The target is a RelE/ParE family toxin of a type II toxin-antitoxin system, from the DPANN group.

Target sequence: MGVYKLIFDEVMIKQLKKIGKKTDLKNIVSKMLDKIEALGPDAGDLLDSRLKIYEMKMMHPPLRLYYKIVESKKEAYVFEYEMKTSEGKQQRTIDYIRDKMKSSES

Starting minibinder sequence: MTDKERAEALVYRLVKDNPTAPSDRVAELVVAEGGFDEDDYLIIMAGASAVAAGRPASPLELLGKPD

In silico complex, binder last:
Amino acid sequence: MGVYKLIFDEVMIKQLKKIGKKTDLKNIVSKMLDKIEALGPDAGDLLDSRLKIYEMKMMHPPLRLYYKIVESKKEAYVFEYEMKTSEGKQQRTIDYIRDKMKSSES
Amino acid sequence: MTDKERAEALVYRLVKDNPTAPSDRVAELVVAEGGFDEDDYLIIMAGASAVAAGRPASPLELLGKPD
Repeated sequence: MGVYKLIFDEVMIKQLKKIGKKTDLKNIVSKMLDKIEALGPDAGDLLDSRLKIYEMKMMHPPLRLYYKIVESKKEAYVFEYEMKTSEGKQQRTIDYIRDKMKSSES
Repeated sequence: MTDKERAEALVYRLVKDNPTAPSDRVAELVVAEGGFDEDDYLIIMAGASAVAAGRPASPLELLGKPD
């Protein structure tokens, strides 16, 4: 029933391992992933309509999580999260993700 | 049997037995049945999600490894 399957990028897998003992961050990221699994595109805001890249935001802490939806397969590709420190740094993260997707083109 | 091998076997079985369950539900079952550390919950969840999507449980390679 409308459940999207999460597929984690290698970066995100390493981030999930590093969270392990950080209870607050674990709970925050877990809730974000639950929302994506349940709601897919409705869990976040569209960042790139061509590549179907979405952003989930939390303001306190200022956490940003980036994912892509492949609706035909009901899959959500979760790329990474970061603490937003500046608009410039965030844009570099988004550009990195776009480049990763262009090289994989599927 | 290593932690990776135990987790992989449980993930495969529990995903198969619970094909519509969210990955956090499967991860809860794996942790409970296998007695894994709650600190590895997210890695186990990532493995369950991969298997549910028909992919290898490669996130489980990180079980028992340092951060």

All structures and binding effects described here are computed, and none has been measured.

## Variant 1: R55F

Q: What does R55->F do in a binder loop?

A: Predicted binding is far weaker than for the starting design. Arginine lies against target I7 and hydrogen-bonds to target Y77, whereas the variant has no reliable placement. Phenylalanine cannot form that bond, which may explain the loss.

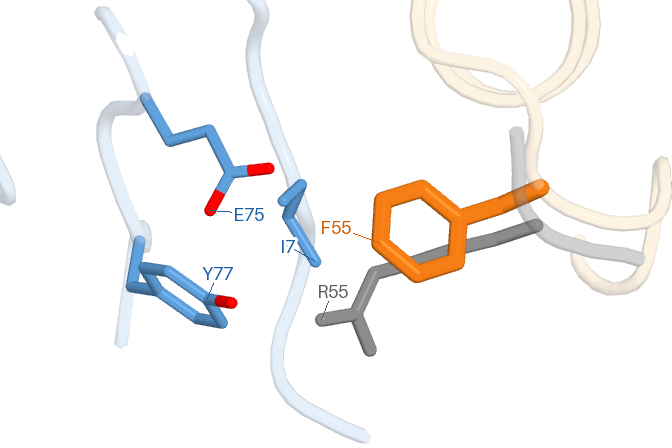
R55->F beside target I7, E75 and Y77, with the old side chain gray, the new one orange and target residues blue. Dashes in these pictures mark polar contacts in a single prediction; the text goes by what most predictions agree on, which may be fewer bonds.

## Variant 2: I43L

Q: How does I43->L, in the binder's third helix, fare?

A: It outperforms the start in silico and is carried forward. Isoleucine touches target I13, L16 and K17, while leucine keeps only K17. Binder L42 now reaches target S30, although binder E38 loses its salt bridge to target K26 and binder M45 leaves target F8. Leucine's shape and greater helix preference may seat this helix better.

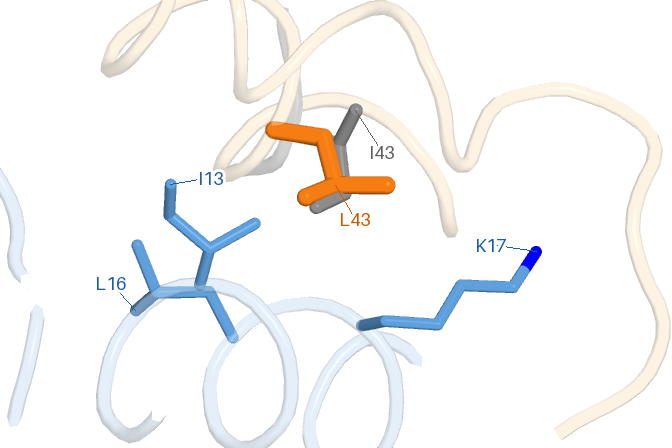
I43->L with target I13, L16 and K17.

## Variant 3: D40I

Q: What if D40->I makes a binder loop residue nonpolar?

A: Predicted affinity is far lower. Aspartate forms a salt bridge with target K17, and with isoleucine the docking becomes uncertain. That lysine probably needs an acidic partner.

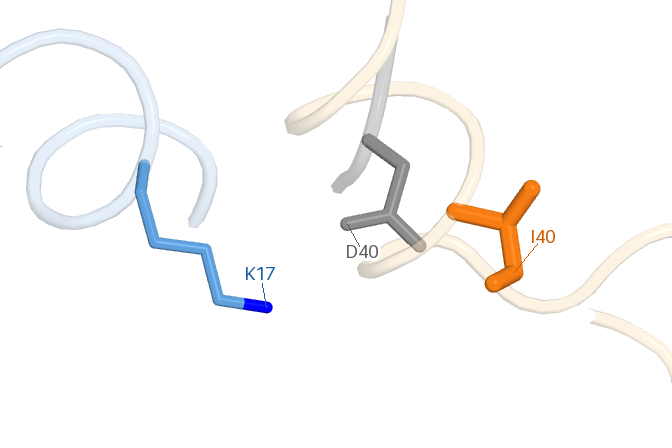
D40->I laid onto the earlier pose, near target K17.

## Variant 4: L43Q

Q: Does the polar mutation L43->Q suit the binder's third helix?

A: It is computed to be highly unfavorable. Glutamine keeps leucine's contact with target K17 and adds a hydrogen bond to the backbone of target I13, but binder E38 loses its backbone hydrogen bond to target K26. The new bond apparently cannot make up for losing a nonpolar side chain.

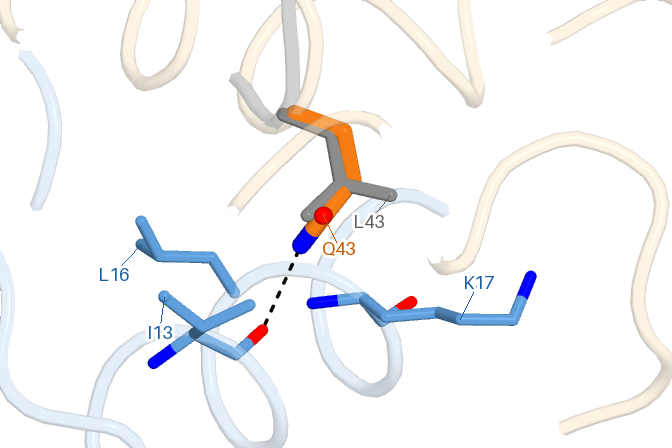
L43->Q among target I13, L16 and K17.

## Variant 5: A53W

Q: What comes of A53->W, late in the binder's third helix?

A: The variant greatly underperforms in silico. Like alanine, tryptophan touches target K5, but binder S49 and A52 lose their packing with target L6 and K5, respectively. Its bulk may shift the helix off this target strand, outweighing new backbone hydrogen bonds from binder T20 and A21 to target M1.

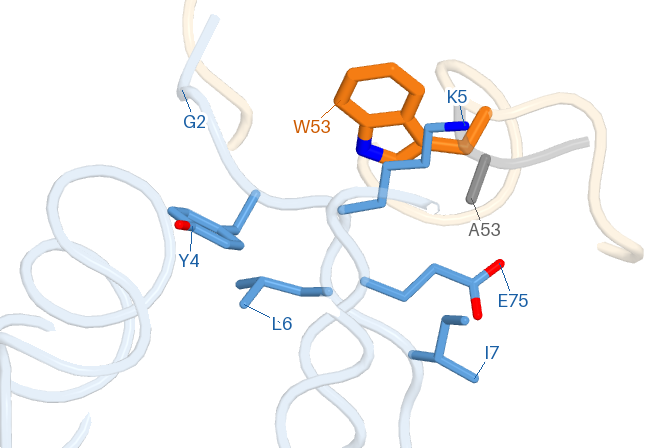
A53->W near target Y4, K5, L6 and I7.

## Variant 6: L62Y

Q: How does the binder's fourth helix take L62->Y?

A: Predicted binding is about the same, so leucine stays. Leucine meets target I13, K14 and K17; tyrosine retains I13 and K14. The ring seems to offer comparable packing.

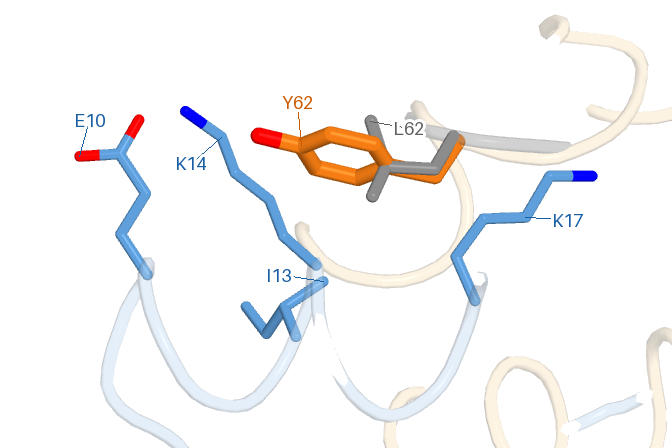
L62->Y with target E10, I13, K14 and K17.

## Variant 7: K65Y

Q: What is the effect of K65->Y in the binder's tail?

A: The predicted effect is negative. Either residue makes a backbone hydrogen bond to target K17, so the contacts do not explain the drop.

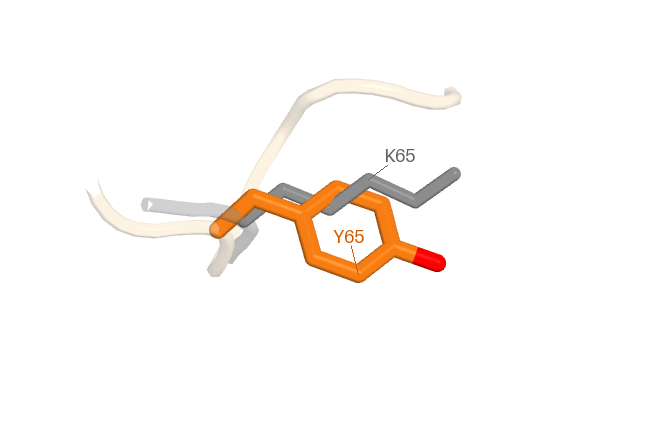
K65->Y, with no target residue near enough to draw.

## Variant 8: Y41V

Q: What happens when Y41->V trims a side chain in the binder's third helix?

A: Predicted affinity is much lower. Tyrosine only grazes target S30, while valine meets target M83 in a different binding orientation. Tyrosine may support the binder's own structure, a job that suits the smaller, less helix-friendly valine poorly.

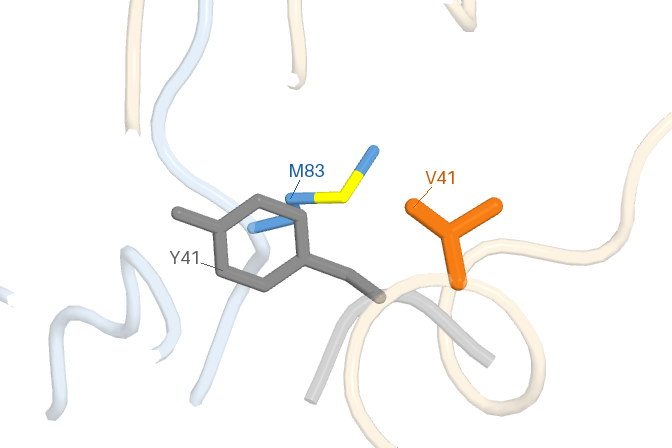
Y41->V near target M83, with the old binder laid onto the new pose.

## Variant 9: S23Y

Q: How does S23->Y, in the binder's second helix, compare?

A: It underperforms the best design so far by a wide margin in silico. Serine hydrogen-bonds to target E37 through both backbone and side chain, and tyrosine yields no dependable complex. Its hydroxyl probably sits too far out to reproduce that arrangement.

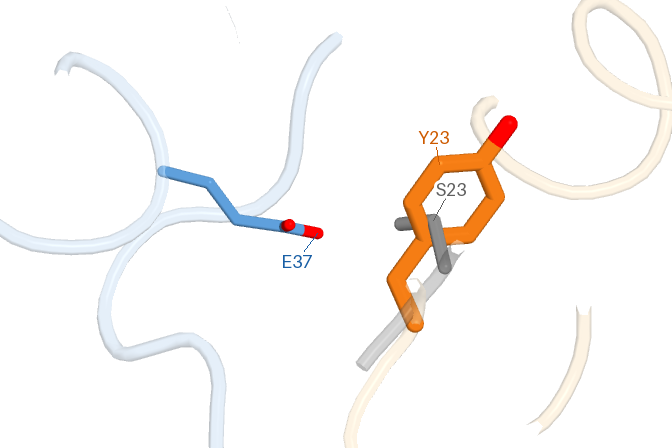
S23->Y superposed on the earlier pose, beside target E37.

## Variant 10: L42K

Q: What if L42->K adds a charge to the binder's third helix?

A: Predicted binding is much weaker. Leucine nestles among target L16, I19, K26 and S30, whereas lysine leaves the binder's position in doubt. A positive charge is likely costly beside nonpolar side chains and another lysine.

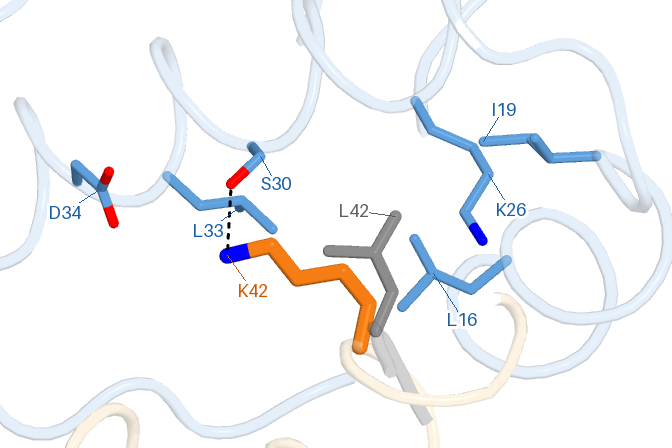
L42->K among target L16, I19, K26 and S30.

## Variant 11: L43W

Q: Where does L43->W, in the same helix, leave the design?

A: The predicted effect is strongly negative. Leucine rests against target K17, but no convincing binding mode emerges with tryptophan. Nonpolar character alone appears insufficient here, and the ring may simply be too large.

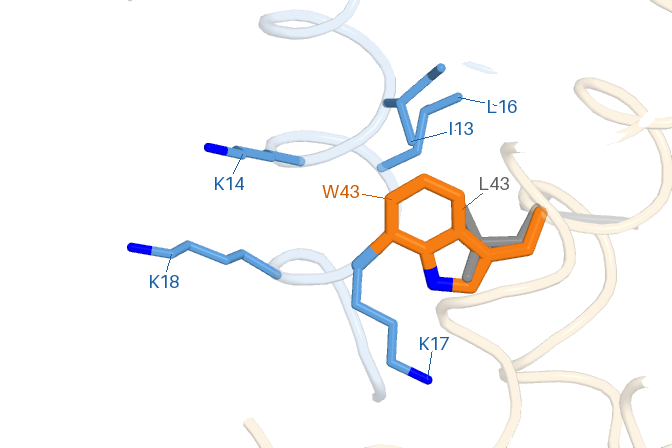
L43->W near target I13, L16 and K17.

## Variant 12: R55P

Q: How does the binder loop mutation R55->P perform?

A: It is computed to be very unfavorable. In the best design so far, arginine touches target I7, hydrogen-bonds to Y77 and pairs with E75, despite the target's positive K73 nearby. The proline variant cannot be placed with confidence. Like phenylalanine, proline lacks the charged, hydrogen-bonding tip this site seems to need.

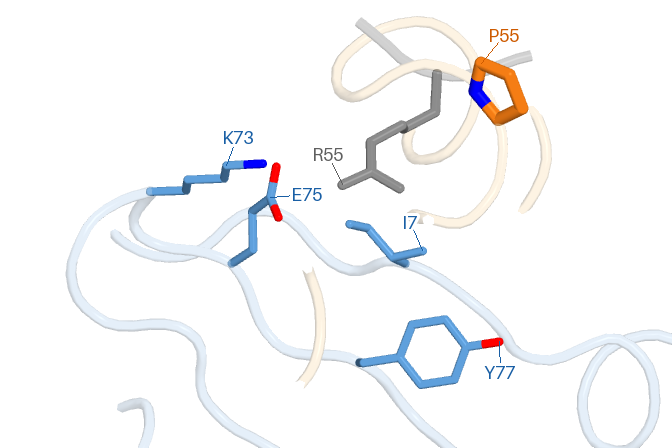
R55->P with target I7, K73, E75 and Y77.

## Variant 13: L42Y

Q: What does an aromatic ring do in the binder's third helix, through L42->Y?

A: Predicted affinity is sharply lower. Leucine's fit against target L16, I19, K26 and S30 gives way to an uncertain complex. Together with the lysine result, this suggests a pocket selective for both size and nonpolar character.

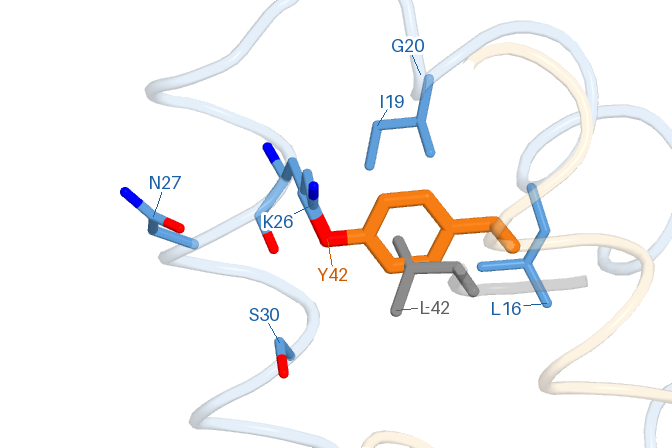
L42->Y among target L16, I19, K26 and S30.

## Variant 14: A57P

Q: What follows from A57->P, in the loop before the binder's fourth helix?

A: Predicted binding is stronger, and the mutation is kept alongside I43->L. Neither residue touches the target consistently, so contacts offer no explanation. Proline restricts the backbone and may hold the loop in a useful shape.

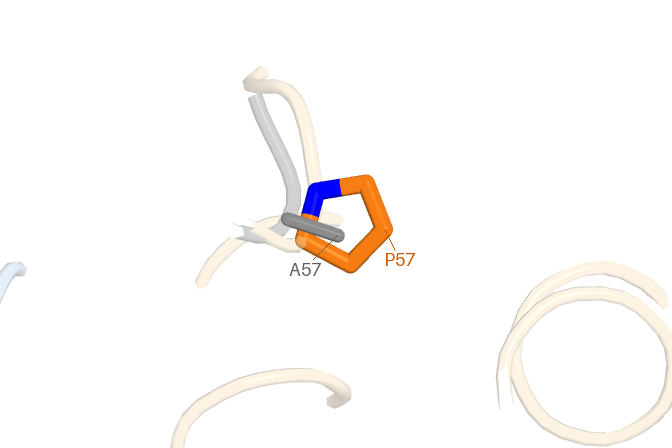
A57->P, with no target residue in drawing range.

## Variant 15: L29M

Q: What does L29->M do in the binder's second helix?

A: The predicted effect is neutral, and leucine is retained. Neither side chain makes lasting contact with the target, and these similarly sized nonpolar residues probably serve the fold equally well.

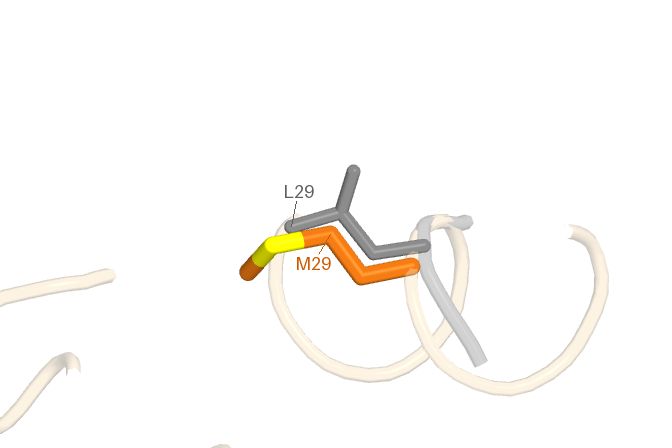
L29->M, with no target residue close enough to show.

## Variant 16: Y41V

Q: How does Y41->V fare now that the binder carries P57?

A: It again underperforms heavily in silico. Tyrosine brushes target S30, and this time valine gives no trustworthy placement. So light a contact hardly explains the loss, which again suggests a structural role.

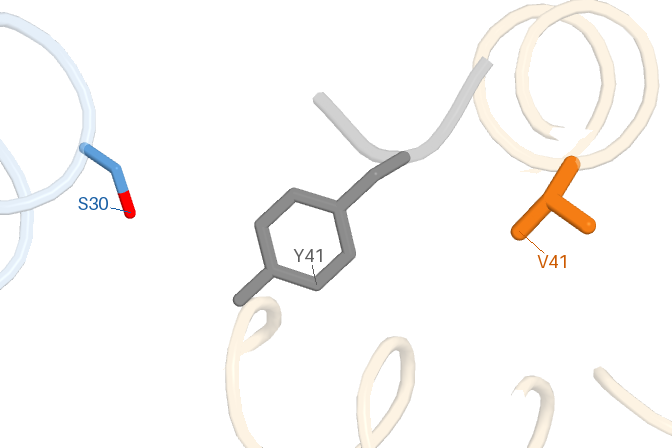
Y41->V overlaid on the earlier pose, near target S30.

## Variant 17: G47A

Q: What if G47->A adds a methyl group to the binder's third helix?

A: It is computed to be favorable and joins the best design so far. Neither residue steadily contacts the target, but target K17 gains a backbone hydrogen bond from binder L62 and packing from binder D67. Alanine favors helices more than glycine does, so it may help by steadying the fold.

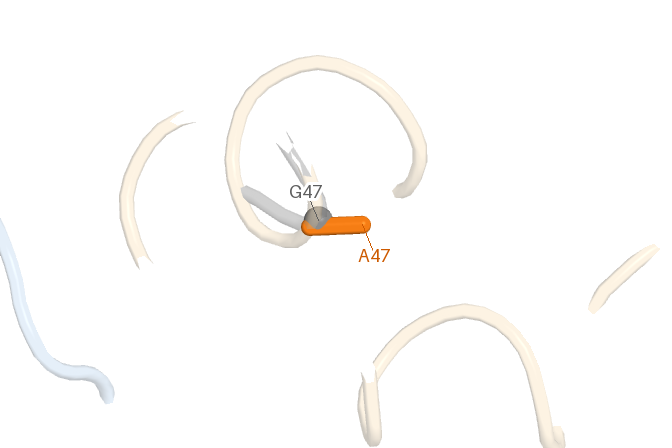
G47->A, with no target residue near enough to appear.

## Variant 18: L29M

Q: How does L29->M behave with binder A47 in place?

A: Predicted affinity is essentially unchanged, and the mutation is not adopted. As before, this second-helix position has no persistent target contact with either residue.

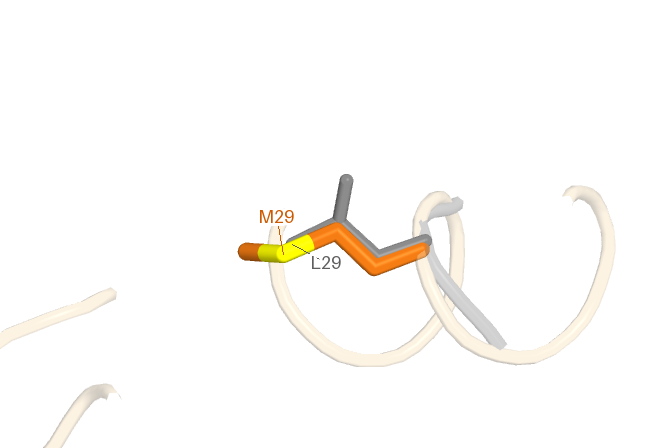
L29->M, with no target residue within drawing distance.

## Variant 19: P59Y

Q: What results from P59->Y in the binder's fourth helix?

A: Predicted binding is far weaker. Tyrosine keeps proline's contact with target I13 and adds target E10, while binder M45 reaches target F8. However, binder L62 leaves target I13, binder L42 leaves target S30, and binder E38 loses its backbone hydrogen bond to target K26. Added bulk or lost rigidity may unsettle the wider interface.

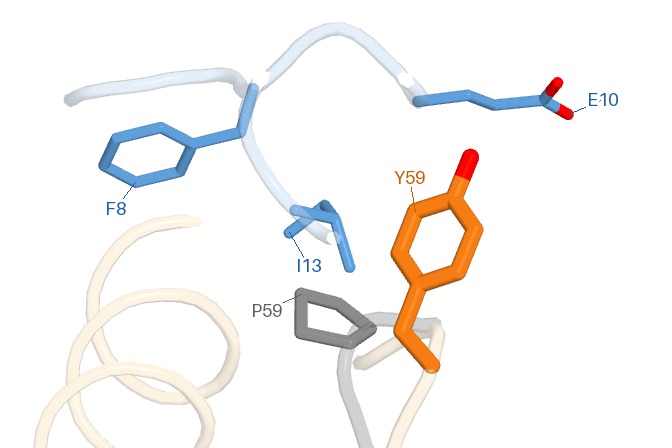
P59->Y beside target F8, E10 and I13.

## The overall best design

The best design combines I43->L + G47->A + A57->P. Its predicted binding is far stronger than that of the start, and its interface is modelled with confidence.

Final sequence: MTDKERAEALVYRLVKDNPTAPSDRVAELVVAEGGFDEDDYLLIMAAASAVAAGRPPSPLELLGKPD

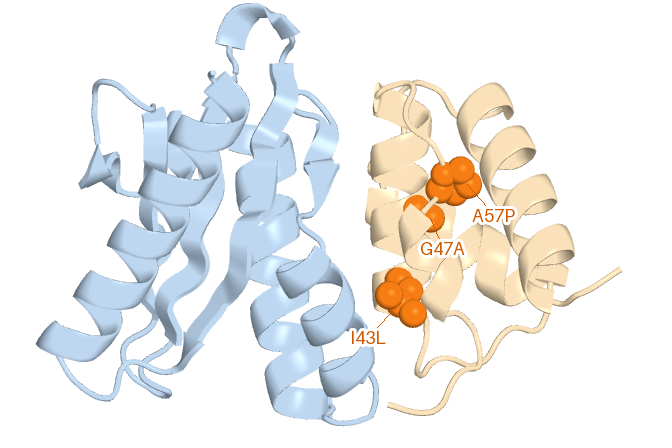
The whole final complex, with the target pale blue, the binder pale orange and side chains that differ from the start as orange spheres.

## What this target wants

The predictions favor a nonpolar center of moderate bulk. Binder L42 sits against target L16 and I19, binder L43 against target K17, and binder A46 against target F8. Binder P59 and L62 cover target I13, with tyrosine tolerated in place of L62.

Around that center, they favor matched polar partners: a small hydrogen-bonding S23 for target E37, an acidic D40 for target K17, and a long, basic R55 for target E75 and Y77. Binder Y41, A47 and P57 are preferred despite little or no target contact, perhaps because they support the fold.

The computed results argue against lysine or tyrosine at binder position 42, glutamine or tryptophan at 43, large rings at 23, 53 and 59, and removing the charge at 40, 55 or, less severely, 65.